# Nanobody design against the C2 domain of mouse PI3K-C2γ

This site posed a problem of mixed chemistry: a binder had to cover aromatic and aliphatic side chains while accommodating the basic residues, hydroxyl groups and exposed backbone among them. The target was the C2 PI3K-type domain of mouse phosphatidylinositol 3-kinase C2 domain-containing subunit gamma, and the binder was a 124-residue nanobody.

Target sequence: LQSHLSFTVCSLHNVPETWAHSYKAFSFSCWLTYAGKKLCQVKSCRPLPVTKSFSLLVNWNEIINFPLEIKSLPRESMLVIKLFGIDSATHSTNLLAWTCLPLFPRQESVLGSRLFSVTLQSEPPIEMIAPGVWDGSQPSPLTLQIDFP

Starting nanobody: EVQLLESGGGEVQPGGSLRLSCAASGFTFSNSWMSWYRQAPGKQREWVSTIYTDGSTDYAESVKGRFTISRDNAKNTLYLQMSSLRAEDTAVYYCATDLLDDDDPFPTKQKRYWGQGTLVTVKP

Folding the sequences together gives this model.
């Protein structure tokens, strides 16, 4: 049993090909929030480049430790994760995608979920596919793999 | 009210050394990526080096092996140790920070702040 919140941000999957050309490296930041207020200092990792296997991915395997006792966290705590790309030409930092993940959903906590997958949102929805139409050509979603031991 | 105040610039002979400092306030320094940029007269601002929150560093090829970026989180201060200086290093050097915990959920704006700059002149 962990007394403090700790997890591993393992890997980012299904990185778009256009991002592989535009950005030389990718990083993330994460923190906990409650009622719009940060509960802790942000954690981030060193940027790493995309690699190619079956698809484009980034492998951080970064252990994140927050100095917060799990039992003291509010039930409505959210884990905010933001993904950044480092522009290949200018080295500027661009926010590319994000998620807000509840730590204690009503039926079960995400804590203890090995290899938990979360889909990141890279832009607000602009268009929806019409109801009743399926398009098998849609790309796989940008997915972050997290190990909550 | 993010403030970044550079100091330590001056004139130096080729092959010489200088140490630049950047005093930071108005944000949680230890939670930010800190960078140095420079701008020579008539040129676009160019990236020099970045130090990340875990202490790892990255450098432009033109300065690798000659410049060392460092930070002191207790003093909220970023440093750039420059050695083996060359005429082409003459520029105004700027401190910059990226805040990584902006609450904006959409990628509409990059949150980066700049200092006023400090001039480094390497005599030809």
């Amino acid at each position: 049993l962990q007394s403090h919140l700790s997890f591993t941000v393992c890997s980012l999957h299904n990185v778009p090909e256009t991002w592989a050309h535009s950005y030389k490296a990718f990083s993330f930041s994460c923190w906990l929030t409650y009622a719009g207020k940060k509960l802790c200092q942000v954690k981030s990792c060193r940027p790493l480049p995309v690699t190619k296997s079956f698809s484009l991915l980034v492998n951080w395997n970064e252990i994140i430790n927050f100095p917060l006792e799990i039992k003291s966290l509010p039930r409505e705590s959210m884990l905010v994760i933001k993904l950044f790309g480092i522009d290949s030409a200018t080295h500027s930092t661009n926010l590319l995608a994000w998620t807000c993940l509840p730590l204690f959903p009503r039926q079960e906590s995400v804590l203890g979920s090995r290899l938990f997958s979360v889909t990141l949102q890279s832009e607000p929805p602009i268009e929806m596919i019409a109801p009743g139409v399926w398009d098998g050509s849609q790309p796989s979603p940008l997915t972050l793999q997290i190990d909550f031991p | 009210e993010v403030q970044l105040l550079e100091s330590g610039g001056g004139e130096v002979q080729p092959g010489g050394s200088l140490r630049l400092s950047c005093a930071a306030s108005g944000f949680t320094f230890s939670n930010s990526w800190m960078s140095w940029y420079r701008q020579a007269p008539g040129k676009q601002r160019e990236w020099v080096s970045t130090i990340y929150t875990d202490g790892s560093t990255d450098y432009a090829e033109s300065v690798k092996g000659r410049f060392t970026i460092s930070r002191d989180n207790a003093k909220n201060t970023l440093y750039l140790q420059m050695s083996s200086l060359r005429a082409e290093d003459t520029a105004v050097y700027y401190c910059a920070t990226d805040l990584l915990d902006d609450d904006d959920p959409f990628p509409t704006k990059q949150k980066r702040y700049w200092g006023q700059g400090t001039l480094v002149t390497v005599k030809p």

All structures were predicted, and the binding outcomes were computed from them rather than measured. Numbering ran sequentially along each chain, without an antibody scheme. Each trial changed residues of the reference, meaning the best nanobody so far.

Trial 1. Trp33Ile + Thr53Ser + Pro105Glu + Gln110Asn was predicted to impair binding. In CDR1, Trp33 had spanned target Ser27, Pro47, Ile86 and Thr93, whereas the smaller isoleucine reached only Thr93. Binder Ser53 preserved a hydrogen bond to target Ser44, and Asn110 formed one to the backbone of target Thr93. The lost packing may have outweighed that gain, although the pose also shifted.

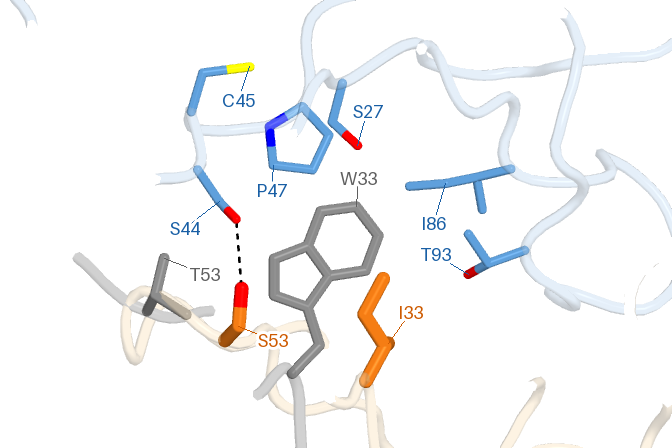
Trp33Ile and Thr53Ser, with old side chains in gray, new ones in orange, and target residues including Ser44, Pro47 and Thr93 in blue. Dashes in these pictures mark polar contacts in a single prediction; only those that persist from model to model count as bonds in the text.

Trial 2. With Ser30Tyr + Ser56Asp + Asp101Asn + Pro107Val, the modelled interface deteriorated. Asp101 in CDR3 had formed a salt bridge with target Lys38 and rested against target Trp31 and Val42; neutral asparagine kept only the Val42 contact. Removing that charge plausibly cost more than binder Tyr30 recovered by hydrogen bonding to target Gln41.

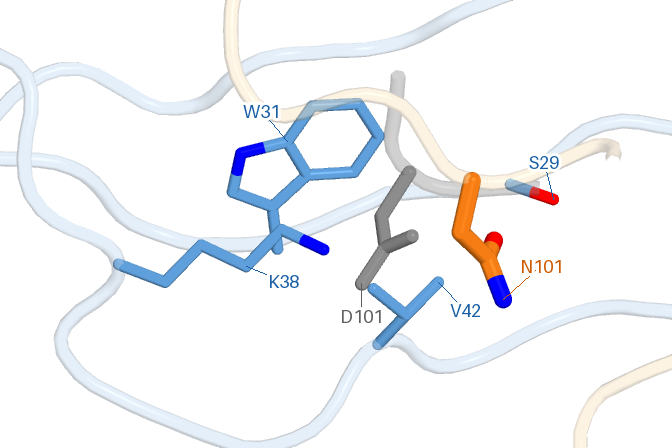
Asp101Asn beside target Trp31, Lys38 and Val42.

Trial 3. Thr28Tyr + Ser30Tyr + Asn31Tyr had a strongly negative predicted effect. Binder Thr28 and Asn31 had lain against target Gln41 and Val42, respectively. The variant could not be placed reliably, so crowding by three large rings in CDR1 remained only a conjecture.

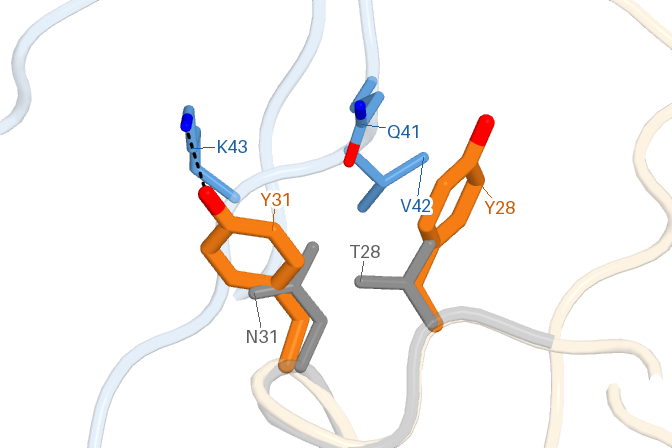
Asn31Tyr and Thr28Tyr near target Gln41, Val42 and Lys43, with the old binder superimposed on the new pose.

Trial 4. Trp33His + Asp54Gln + Leu100Trp + Gln110Asn was predicted to improve binding and replaced the starting design as the reference. In CDR2, Asp54 had only grazed target Arg46, but the longer, neutral glutamine settled against both Cys45 and Arg46. Binder Trp100 offered target Phe84 a broader, aromatic surface, while His33 retained only target Thr93. The pose shifted, and binder Asp102 gained a salt bridge with target Lys38. No single change could be credited.

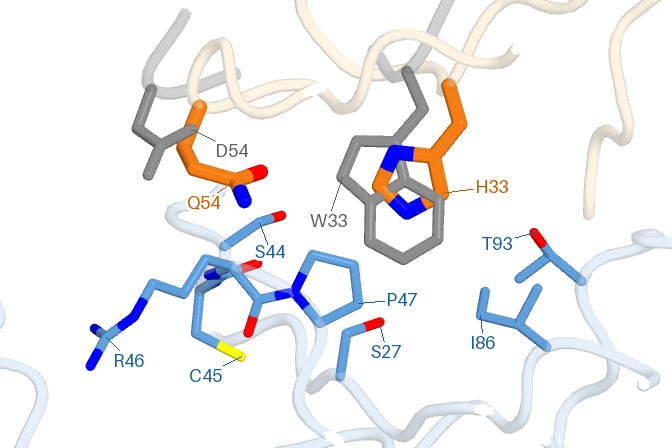
Trp33His and Asp54Gln with target Cys45, Arg46, Pro47 and Thr93.

Trial 5. Ser32Tyr + His33Trp + Gln54Asp + Trp100Phe came out far behind in the prediction. Binder Trp33 recovered its broad packing and Asp54 paired with target Arg46, but position 54 left target Cys45. The salt bridge from binder Asp102 to target Lys38 also disappeared, as did the contact of binder Pro107 with target Leu95. These mixed effects did not clearly explain so large a decline.

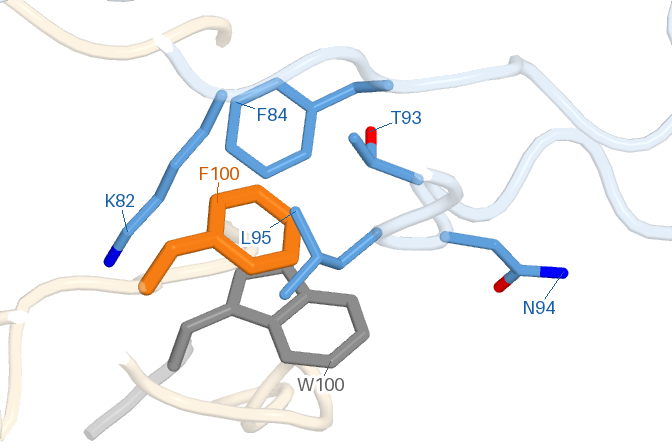
Trp100Phe among target Lys82, Phe84, Thr93 and Leu95.

Trial 6. Thr53Ser + Gln54Asp was predicted to destabilize the complex. Binder position 53 stayed marginal with either side chain, while the shorter Asp54 held target Arg46 but lost Cys45. Binder His33 also parted from target Thr93. Reduced coverage of the target loop by CDR2 was a possible cause.

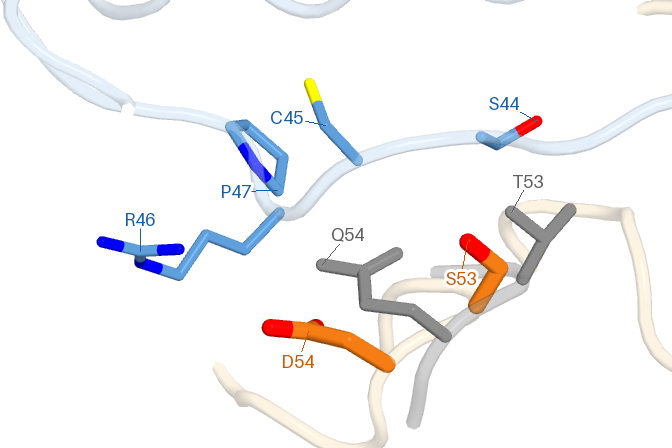
Gln54Asp and Thr53Ser along target Ser44 to Pro47.

Trial 7. For Gln54Asp + Asn110Gln, the predicted effect was strongly negative. No dependable binding geometry emerged, so the new contacts could not be read. Both changes restored starting residues, suggesting that binder His33 and Trp100 needed Gln54, Asn110 or both alongside them.

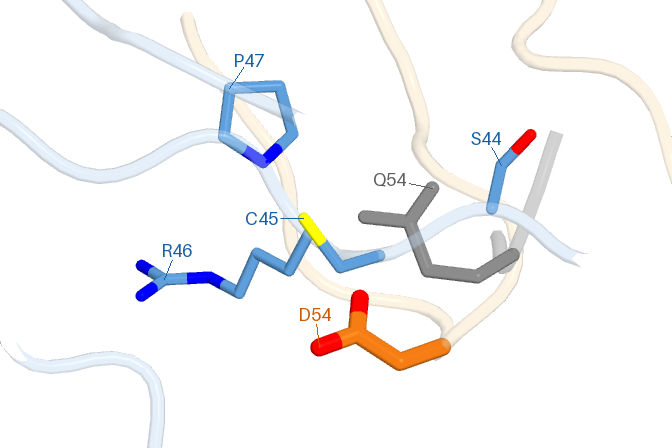
Gln54Asp with target Ser44, Cys45, Arg46 and Pro47.

Trial 8. Gln54Asp + Pro105Glu came out behind in the prediction. Binder Asp54 maintained contact with target Cys45 and Arg46 and added a hydrogen bond to the Arg46 backbone, while Glu105 bonded to target Thr33. However, binder Asp102 lost its salt bridge with target Lys38. That loss, or the cost of stripping water from added carboxylates, may have offset the new bonds.

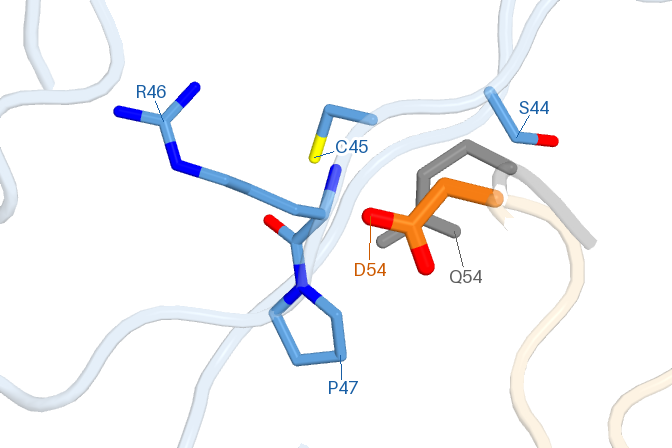
Gln54Asp next to target Cys45 and Arg46.

Trial 9. The changes Tyr52Glu + Gln54Asp + Pro107Thr + Arg112Asn made the modelled interface deteriorate sharply. Each gave up packing: binder position 52 with target Ile86, 54 with Cys45, 107 with Leu95, and 112 with Ser92. The smaller or more polar replacements probably left too much of the site uncovered.

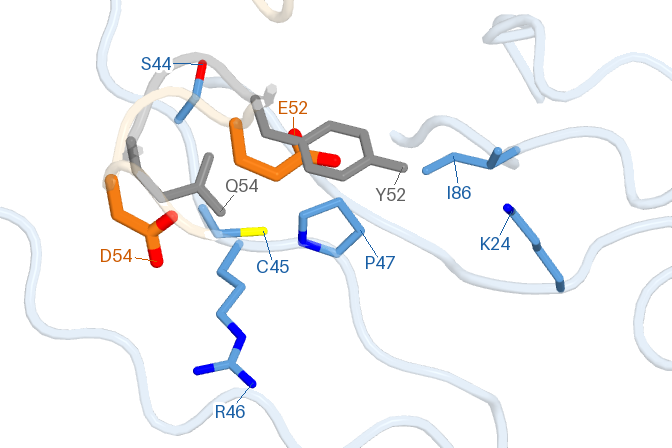
Tyr52Glu and Gln54Asp near target Cys45, Arg46, Pro47 and Ile86.

Trial 10. Thr53Ala + Pro107Phe + Lys111Arg came out ahead in the prediction and became the reference. The contacts offered little explanation. Binder Ala53 only skimmed target Ser44, Phe107 touched target Leu95 less than proline had, and Arg111 had no lasting partner. Binder Trp100 did gain contact with target Thr93, so the benefit may have been indirect.

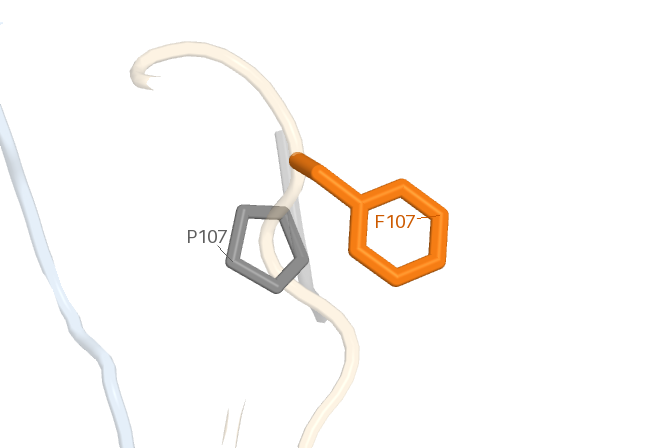
Pro107Phe, with the old binder superimposed on the new pose and no target residue near enough to draw.

Trial 11. Phe106Glu + Lys109Leu left predicted binding essentially unchanged, and the reference was retained. Binder Phe106 had merely brushed target Trp98 and Cys100, and neither Glu106 nor either residue at 109 engaged the target consistently. Both side chains appeared peripheral, although a new salt bridge from binder Asp101 to target Lys38 could have masked a small cost.

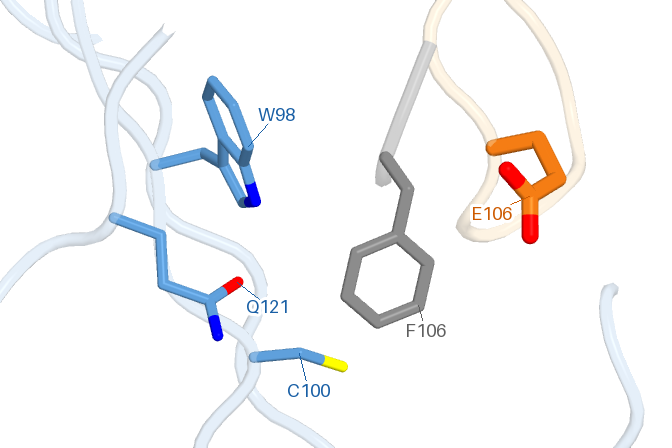
Phe106Glu with target Trp98, Cys100 and Gln121.

Trial 12. Ala53Ser + Gln54Asp was predicted to impair binding severely. As in trial 6, binder Asp54 kept target Arg46 but released Cys45. Here both His33 and Trp100 of the binder also lost target Thr93, suggesting that a small alteration in CDR2 could disturb the seating of the other loops.

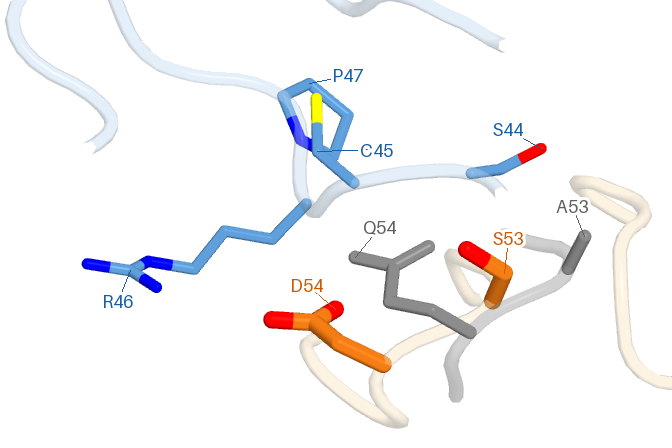
Gln54Asp and Ala53Ser beside target Ser44, Cys45 and Arg46.

Trial 13. Ala53Thr + Trp100Phe + Pro105Ile had a negative predicted effect. Binder Phe100 still met target Phe84 and Thr93, and Ile105 still met target Val80, while His33 moved from target Thr93 to Pro47. With so much preserved, the cause was unclear; a smaller ring at 100 or loss of proline's rigidity might have contributed.

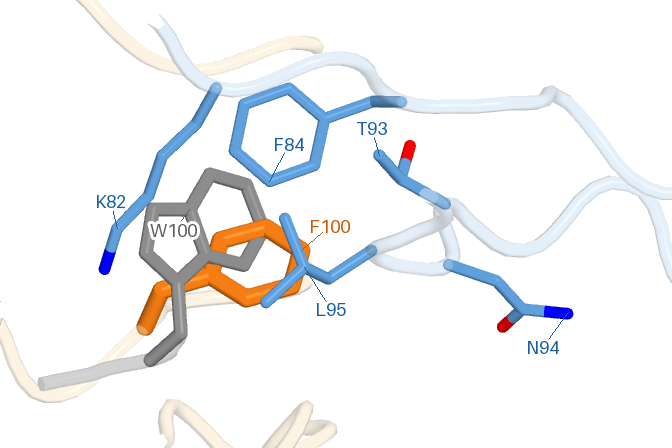
Trp100Phe with target Phe84, Thr93 and Leu95.

Trial 14. His33Ile + Gln54Asp + Pro105Glu + Thr108Asp was predicted to destabilize the complex. Binder Pro105 and Thr108 had covered target Val80 and Leu95, and their acidic replacements abandoned both contacts, consistent with a poor match between carboxylates and aliphatic surface. Binder Ile33 stayed on target Thr93, while Asp54 lay against target Ser44 and Cys45 and bonded to the Arg46 backbone.

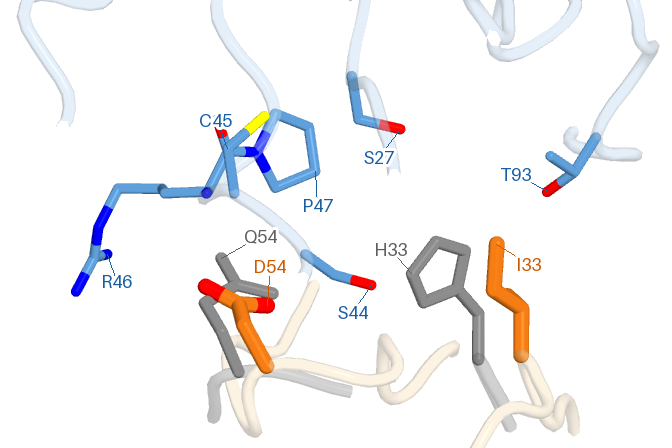
Gln54Asp and His33Ile with target Ser44, Cys45, Arg46 and Thr93.

Trial 15. After Gln54Phe + Trp100Phe, the modelled interface deteriorated greatly. Both rings actually reached more of the target: binder Phe54 added Ser44, and Phe100 added Asn94 and Leu95. Binder His33 again exchanged target Thr93 for Pro47. The contacts did not account for the size of the effect, though both changes removed side-chain hydrogen-bonding groups.

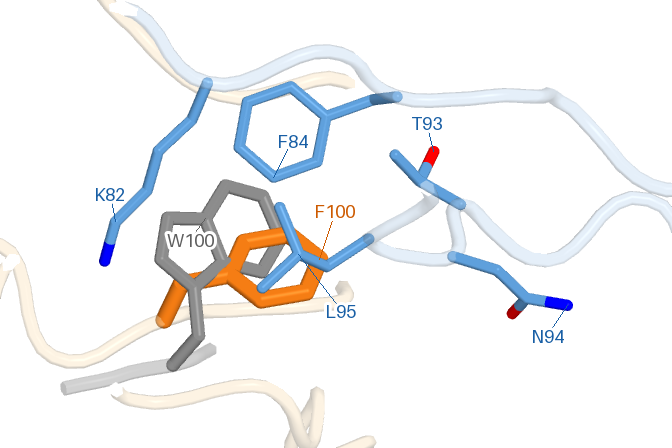
Trp100Phe near target Phe84, Thr93, Asn94 and Leu95.

Trial 16. Asp98Ser + Trp100Val + Asp102Trp + Asp103Trp came out slightly behind in the prediction. Binder Ser98 lost target Ser92 and the hydrogen bond to the Thr93 backbone, and Val100 no longer reached Thr93. Meanwhile, binder Trp102 spread over target Ser29, Trp31, Val42, Lys82 and Phe84, and Trp103 engaged target Trp31 and Lys38. This added packing may have nearly compensated.

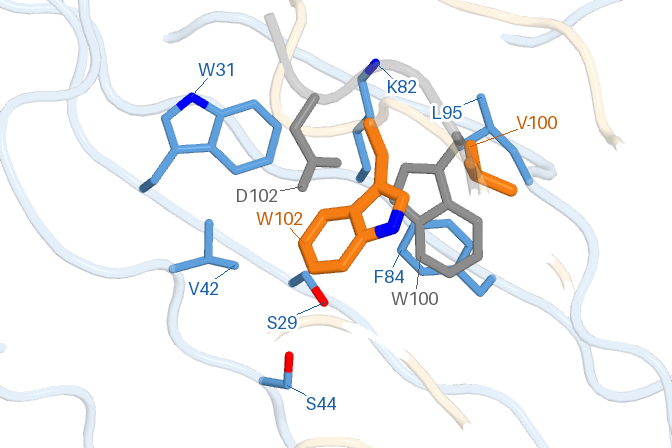
Asp102Trp and Trp100Val among target Trp31, Val42, Lys82 and Phe84.

Trial 17. With His33Asn + Asn110Thr, the modelled interface improved, and both changes entered the reference. Binder His33 had simply rested on target Thr93, whereas Asn33 hydrogen bonded to it. Binder Thr110 replaced a glancing contact with a bond to the backbone of the same threonine and packing against target Leu95. These compact polar groups seemed well matched to Thr93, although their contributions were not separated.

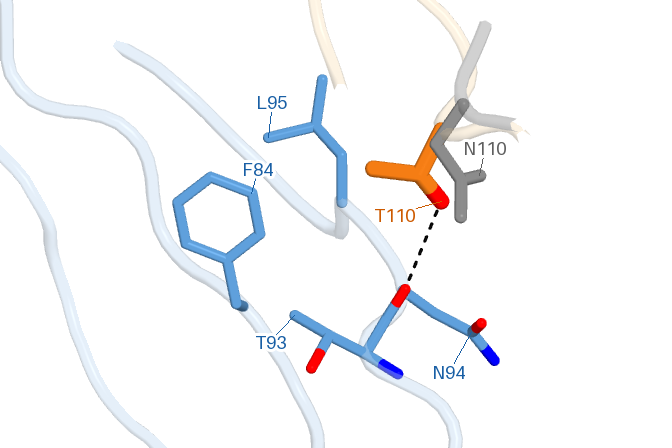
Asn110Thr beside target Thr93, Asn94 and Leu95.

Trial 18. Asp98Asn + Phe106Gln + Thr108Gln + Arg112Leu was predicted to impair binding. Binder positions 98 and 112 both withdrew from target Ser92, and position 106 lost its backbone hydrogen bond to target Lys82. Binder Gln108 engaged target Lys82, Leu95 and Trp98, but its neighbor Phe107 lost the latter two. Trading aromatic for polar coverage there may have added to the cost of uncovering Ser92.

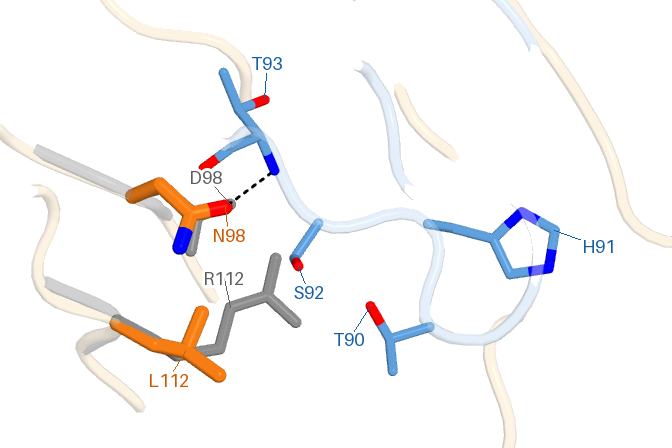
Asp98Asn and Arg112Leu along target Thr90 to Thr93.

The best design was the product of trial 17, which came out far ahead of the start in the prediction and had a confidently modelled interface. Relative to the starting nanobody, it carried Trp33Asn + Thr53Ala + Asp54Gln + Leu100Trp + Pro107Phe + Gln110Thr + Lys111Arg.

Final nanobody: EVQLLESGGGEVQPGGSLRLSCAASGFTFSNSNMSWYRQAPGKQREWVSTIYAQGSTDYAESVKGRFTISRDNAKNTLYLQMSSLRAEDTAVYYCATDLWDDDDPFFTKTRRYWGQGTLVTVKP

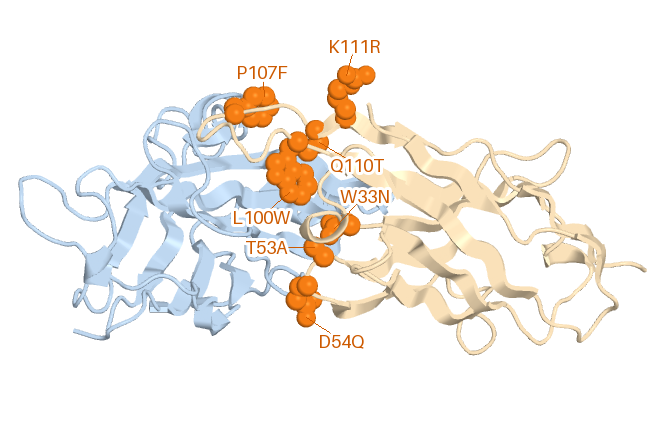
The final complex, with the target in pale blue, the binder in pale orange, and side chains that differ from the start as orange spheres.

Because changes were always combined, preferences at single positions remained inferences. The predictions favored compact hydrogen-bonding residues around target Thr93, supplied by binder Asn33, Asp98 and Thr110, with Asp98 and Arg112 covering target Ser92. On the nonpolar surface they favored rings: binder Trp100 on target Phe84, Tyr52 on target Pro47 and Ile86, Pro105 on target Val80, and Phe107, which in the final model lay on target Leu95 and Trp98. They also favored neutral Gln54 along target Ser44 to Arg46, and a CDR3 that presented a carboxylate to target Lys38 and backbone hydrogen bonds to target Lys82.

The predictions disfavored every combination that replaced binder Gln54 with aspartate or phenylalanine, even when aspartate paired with target Arg46, and every one that made Trp100 smaller. Designs with clustered tyrosines in CDR1, or with acidic residues at binder positions 52, 105 or 108, also fell behind. Side chains matched to the local chemistry appeared to serve this site better than those that merely touched more of it.